Target: PBP domain-containing protein, from bacteria

Target sequence: MEVMKQNVRGNWLRIAALLSTAAMAGYASFAAIKNMAVVISAGSKLSDVPLADLVKMCKGTQKTWPDGKNFILVLKNPEAPEMRVAVQKLFGDASGDLKAAIAKLKESHLIVKIVGSDEDLLRTVEATPGAVGILDVYSINSSVKVLRVDGKLPFDMGYALKGN

Starting nanobody (numbered sequentially, like the target): EVQLVESGGGLVQAGGSLRLSCAASGSLLSAKGVGWYRQAPGKQRVVVASIYSRGMILYSNSVKGRFTISRDNAKNTVYLQMNSLKPEDTAVYYCWLAYDEENEYWGQGTQVTVSS

All structures and binding effects here are computed, with each outcome judged from the modelled interface rather than measured.

## Variant 1

What do Arg54→Asp and Tyr59→Leu do to the starting nanobody?

Prediction: Binding is greatly reduced. In the nanobody's CDR2, Arg54 formed a salt bridge with target Glu119, and the backbone of Tyr59 hydrogen-bonded to target Arg148. Aspartate could repel Glu119, but the model finds no reliable placement for this variant, so the cause is uncertain.

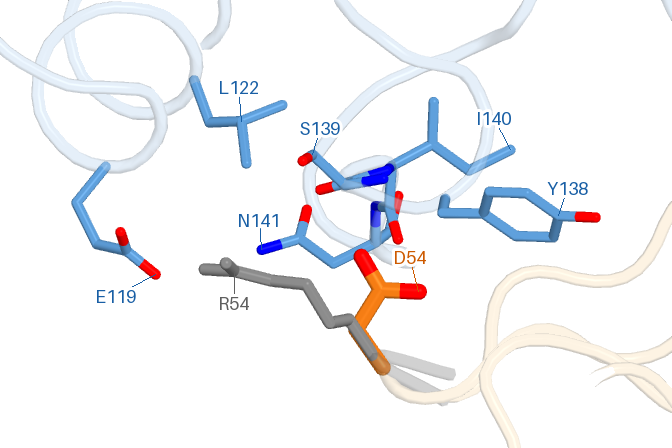
Arg54→Asp laid onto the starting pose near target Glu119, Ser139 and Asn141, with the old side chain gray, the new one orange and target residues blue. Here and below, any dashes link polar atoms that lie close in one sampled model; the text follows the consensus of the predictions, so the two can differ.

## Variant 2

How does the starting design respond to Gly33→Asn, Tyr52→Val and Glu104→Gln?

Prediction: It is far less likely to bind, and no dependable pose emerges. Nanobody Tyr52 lay against target Val137, Tyr138, Ile140 and Phe155, while Gly33 and Glu104 only grazed Tyr138. Valine would cover less of that hydrophobic patch, though any of the three mutations could be responsible.

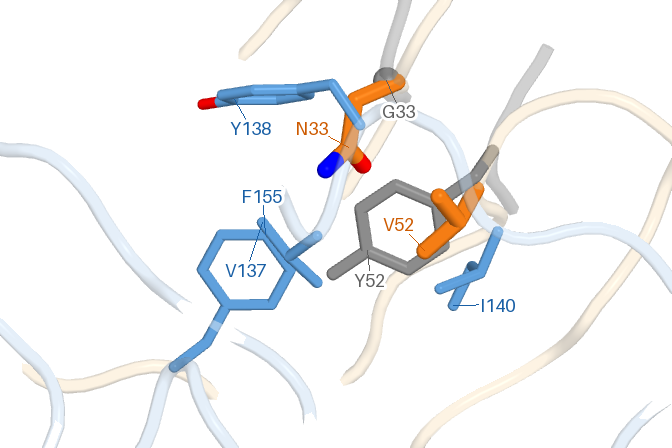
Tyr52→Val and Gly33→Asn beside target Val137, Tyr138, Ile140 and Phe155.

## Variant 3

What happens with Tyr52→Thr and Ser53→Thr in CDR2?

Prediction: Binding is improved, and this becomes the working design. Nanobody Thr52 keeps only the contact with target Phe155, and position 53 still just brushes target Tyr138.

The nanobody shifts, however. Its framework Tyr37 now rests on target Phe155 and hydrogen-bonds to that residue's backbone, while its Val47 backbone bonds to target Asp156. These gains may outweigh the losses, which include the salt bridge from nanobody Glu101 to target Lys34.

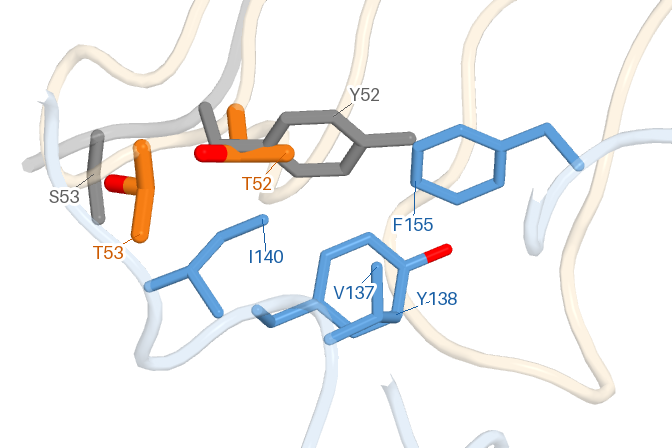
Tyr52→Thr and Ser53→Thr with target Val137, Tyr138, Ile140 and Phe155.

## Variant 4

How does the working design fare with Gly55→Pro, Tyr59→Arg and Glu102→Val?

Prediction: Affinity is expected to fall sharply. In the nanobody's CDR3, Glu102 touched target Ile33 and hydrogen-bonded to its backbone; valine holds neither contact. Neighbouring Glu101 loses its bond to the target Asn35 backbone, though it regains the Lys34 salt bridge. Nanobody Arg59 preserves the backbone bond to target Arg148, and Pro55 makes little contact. A loosened CDR3 or a proline-strained CDR2 could explain the drop.

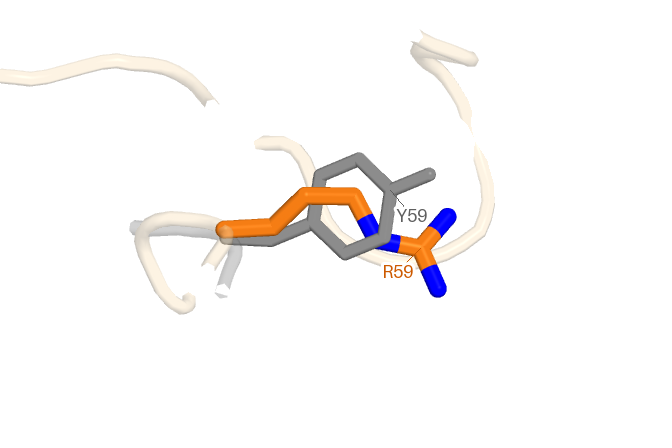
Tyr59→Arg, with no target residue close enough to be drawn.

## Variant 5

What is the effect of Arg54→Gln, Tyr59→Phe and Glu101→Gly?

Prediction: Binding is strongly reduced, and the model cannot settle on a pose. Nanobody Gln54 lacks the charge that paired with target Glu119. Glycine at 101 removes a side chain that lay along target Ile33, Lys34, Asn35 and Tyr138, which may matter more than the hydroxyl lost at 59.

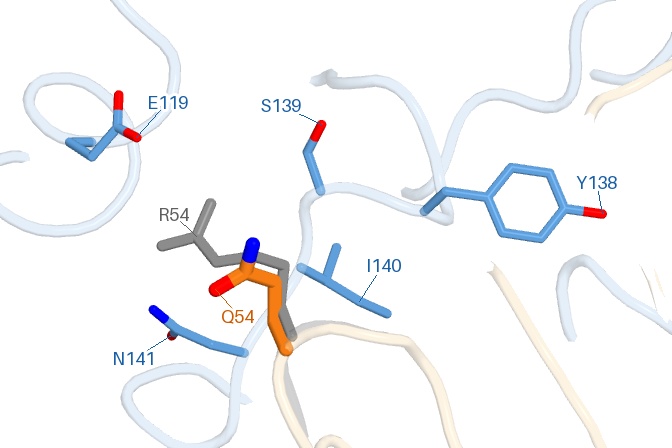
Arg54→Gln near target Glu119, Ser139 and Asn141.

## Variant 6

What follows from Gly33→Tyr and Ser50→Arg?

Prediction: The nanobody is much less likely to bind. Its Gly33 lightly touched target Tyr138, and its Ser50 sat against target Phe155. Two large side chains may crowd this aromatic surface, although there is no trustworthy pose to confirm a clash.

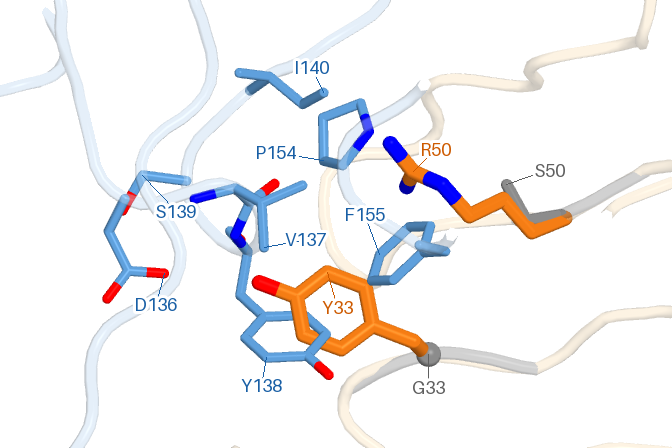
Ser50→Arg and Gly33→Tyr laid onto the working design's pose near target Tyr138, Ile140 and Phe155.

## Variant 7

How do Gly33→Arg and Tyr59→Ile affect the complex?

Prediction: A large loss of affinity is expected, with no well-defined binding mode. Arginine brings bulk and charge to a CDR1 site that faced target Tyr138 with no side chain at all. Isoleucine could in principle keep the backbone bond to target Arg148, but its branching might disturb the local structure.

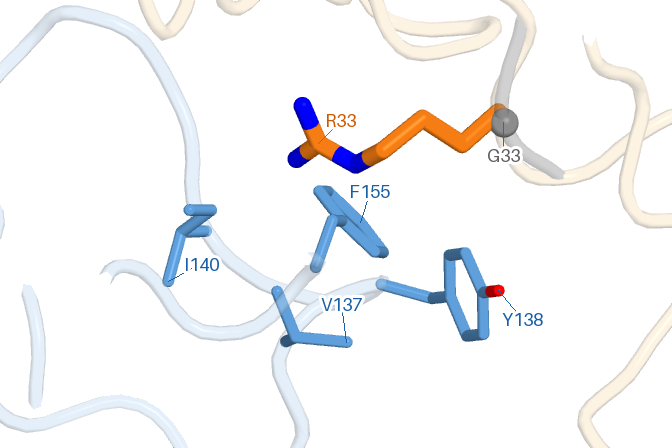
Gly33→Arg laid onto the working design's pose beside target Val137, Tyr138, Ile140 and Phe155.

## Variant 8

What if Lys32→Thr is combined with Thr53→Ser?

Prediction: Binding is greatly reduced, and the nanobody's position becomes uncertain. Its Lys32 leaned on target Tyr138, which its Thr53 scarcely reached. Lysine's long carbon chain can lie along an aromatic ring, and threonine may be too short to replace it. Restoring serine at 53 could also contribute.

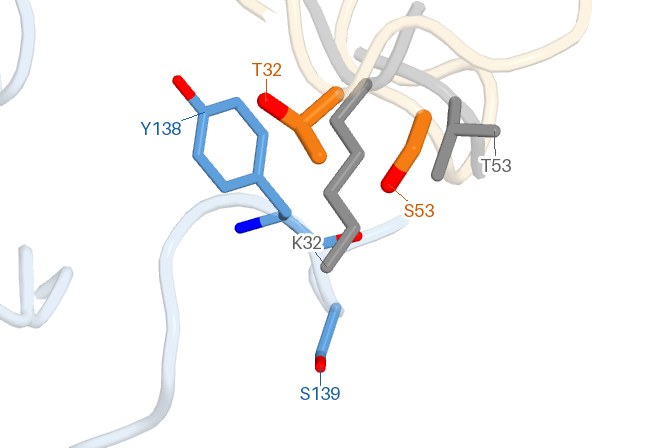
Lys32→Thr and Thr53→Ser laid onto the working design's pose near target Tyr138 and Ser139.

## Variant 9

What comes of Ser50→Pro, Thr52→Ser and Met56→Val?

Prediction: This variant is far less likely to bind. Nanobody Pro50 still meets target Phe155, but Ser52 no longer does. Val56 keeps target Ile140 and Asn141 while losing Val144. The pose moves, breaking the backbone bonds from nanobody Val47 and Tyr59 to target Asp156 and Arg148. Losing these anchors may be part of the cost.

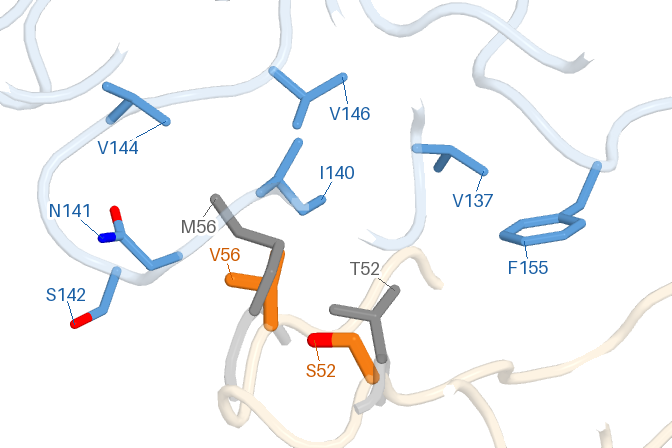
Met56→Val and Thr52→Ser with target Ile140, Asn141, Val144 and Phe155.

## Variant 10

How are Lys32→Arg, Gly55→Tyr and Trp96→Phe received?

Prediction: Affinity is expected to drop steeply, and no convincing complex forms. Nanobody Lys32 and Trp96 contacted target Tyr138 and Phe155, respectively, and Gly55 skimmed Ser142. Two replacements are conservative, but phenylalanine offers less surface than tryptophan, and tyrosine may not adopt the backbone shape that glycine allows.

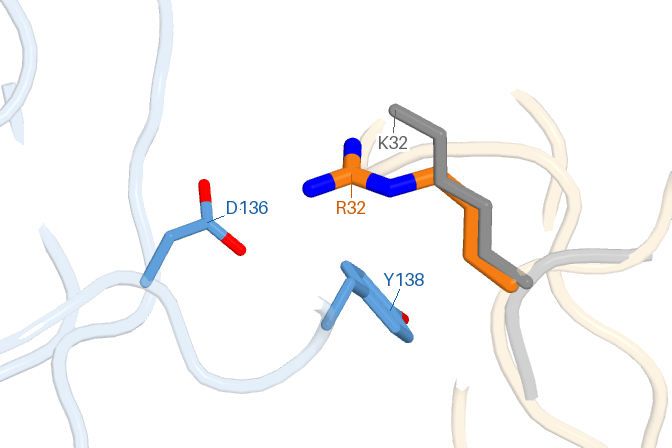
Lys32→Arg laid onto the working design's pose near target Asp136 and Tyr138.

## Variant 11

What do Thr52→Phe, Arg54→Gly and Glu101→Tyr change?

Prediction: Binding is improved, and all three mutations pass into the working design. Nanobody Phe52 extends beyond target Phe155 to cover Val137, Tyr138 and Ile140. Gly54 trades the salt bridge with target Glu119 for a backbone hydrogen bond to Ser142.

Nanobody Glu101 had placed a negative charge near target Asp136. Tyrosine hydrogen-bonds to that aspartate instead, keeps the bond to the Asn35 backbone, and contacts Ala32, Ile33, Lys34, Tyr138 and Phe155. The framework bonds gained in variant 3 disappear. Broader aromatic packing and relief of repulsion plausibly compensate, though no single mutation can be credited.

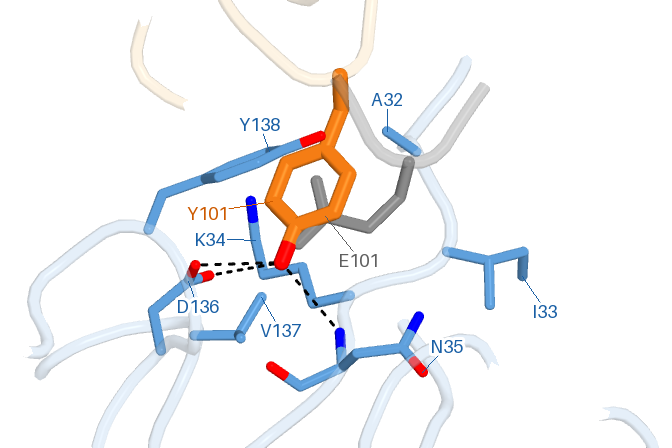
Glu101→Tyr among target Ala32, Ile33, Lys34, Asn35, Asp136 and Tyr138.

## Variant 12

How does this design respond to Thr53→Lys and Met56→Ala?

Prediction: The pair is expected to enhance affinity, and both mutations are carried forward. Nanobody Lys53 makes no lasting contact where threonine made faint ones. Ala56 stays on target Ile140 and Asn141 but gives up Val144 and Val146, while nanobody Val47 gains contact with target Phe155. The contacts do not clearly explain the improvement.

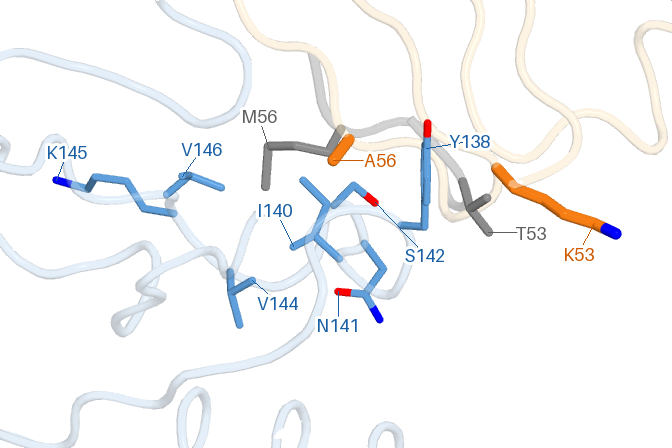
Met56→Ala and Thr53→Lys near target Ile140, Asn141, Val144 and Val146.

## Variant 13

What happens with Ala56→Asn and Tyr101→Ile?

Prediction: Binding is sharply reduced, leaving no reliable pose. Isoleucine has neither the ring of nanobody Tyr101 nor a hydroxyl to offer target Asp136. Asparagine also puts a larger, polar group where nanobody Ala56 met target Ile140.

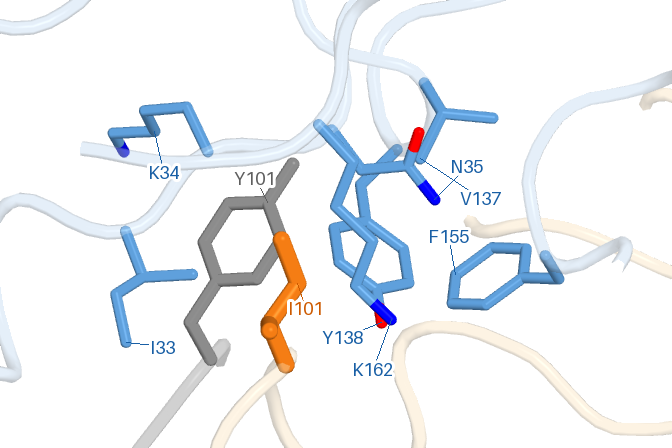
Tyr101→Ile near target Ile33, Lys34, Asn35, Tyr138 and Phe155.

## Variant 14

And if Tyr101→Ile comes with Ala56→Ser and Tyr59→Phe?

Prediction: The nanobody is again far less likely to bind, and its placement is unresolved. Serine beside target Ile140 and phenylalanine at the Arg148 anchor are modest changes. Suspicion therefore falls on losing nanobody Tyr101 and its many contacts, although both variants also replace Ala56.

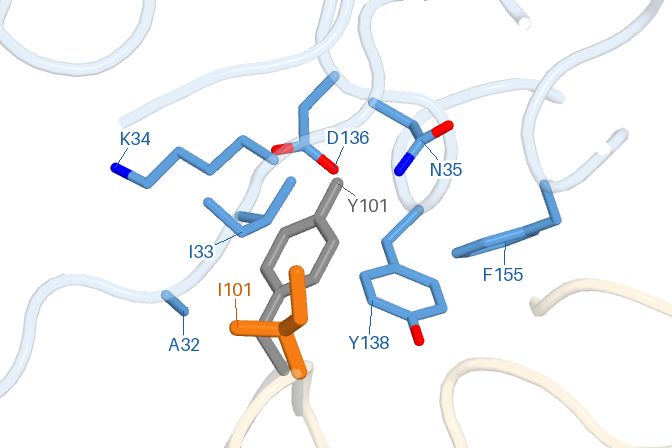
Tyr101→Ile laid onto the working design's pose near target Lys34, Asn35, Asp136, Tyr138 and Phe155.

## Variant 15

What is the result of Gly55→Ala and Tyr59→Ala?

Prediction: Binding is reduced. Nanobody Ala55 still grazes target Ser142, Ala59 keeps the backbone bond to target Arg148, and Leu58 even gains contact with target Ile140. The contacts leave the decline unexplained; glycine and tyrosine may help hold CDR2 in shape.

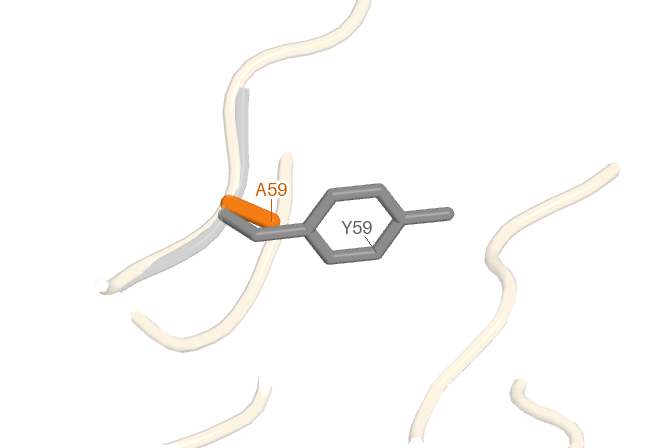
Tyr59→Ala, with no target residue near enough to appear.

## Variant 16

Where do Gly33→Phe and Tyr59→His leave the design?

Prediction: They are expected to reduce affinity. Nanobody Phe33 settles against target Tyr138 and Phe155, and His59 retains the backbone bond to Arg148. However, nanobody Trp96 loses target Tyr138, and Val47 loses target Asp156. The added ring may displace existing packing rather than add to it.

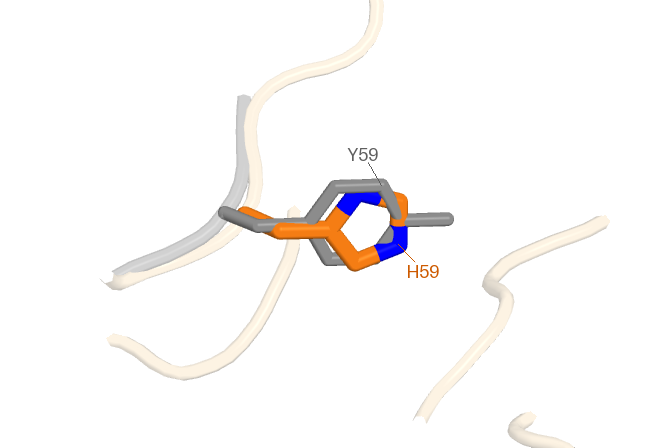
Tyr59→His, with no target residue within drawing range.

## Variant 17

What do Leu28→Ile and Asp100→Ser do?

Prediction: Binding is essentially unchanged, so the working design stays as it is. Nanobody position 28 has no steady contact with either side chain, and position 100 only brushes target Tyr138. A new contact between nanobody Glu102 and target Ala32 makes no evident difference.

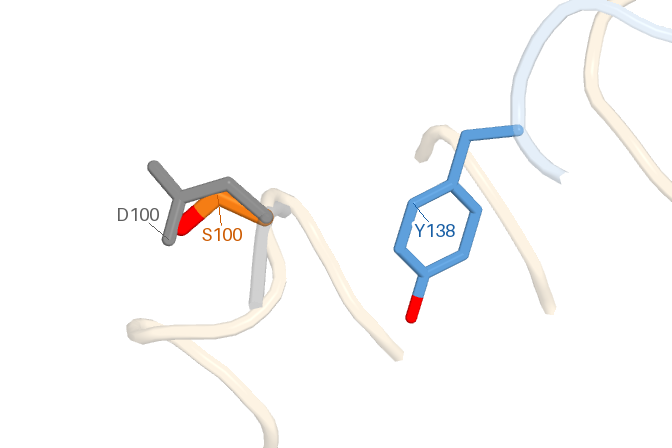
Asp100→Ser beside target Tyr138.

## What the predictions favor

The best design overall is variant 12, with a confidently modelled interface and predicted binding far better than at the start. Its net changes are Tyr52→Phe, Ser53→Lys, Arg54→Gly, Met56→Ala and Glu101→Tyr.

Final sequence: EVQLVESGGGLVQAGGSLRLSCAASGSLLSAKGVGWYRQAPGKQRVVVASIFKGGAILYSNSVKGRFTISRDNAKNTVYLQMNSLKPEDTAVYYCWLAYDYENEYWGQGTQVTVSS

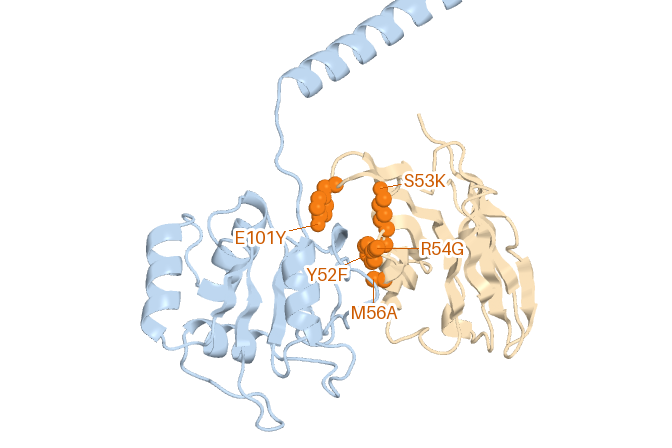
The final complex, with the target pale blue, the nanobody pale orange and side chains that differ from the start as orange spheres.

The predictions favor aromatic cover for the target's Val137, Tyr138, Ile140 and Phe155. Nanobody Phe52 spans this patch, supported by Trp96, with Lys32 and Ala98 also on Tyr138. At nanobody position 101, they favor a ring with a hydrogen-bonding tip, which can reach the target's Ala32 to Asn35 loop and pair with Asp136.

Near target Ile140 to Ser142, small residues suit the model: nanobody Gly54 bonds backbone to backbone with Ser142, and Ala56 fits against Ile140 and Asn141. The salt bridge to target Glu119 is dispensable in this setting. Nanobody Leu58 supplies hydrophobic contact with target Val146 and Leu153, the Tyr59 backbone and Asn61 hydrogen-bond to target Arg148, and framework Gln44 and Val47 meet the target's Phe155 to Met157 stretch.

The predictions argue against enlarging nanobody Gly33 or Gly55, replacing Lys32, Ser50 or Tyr59, or putting isoleucine at 101. Each was tried only alongside other mutations, so these cautions are inferences from combinations.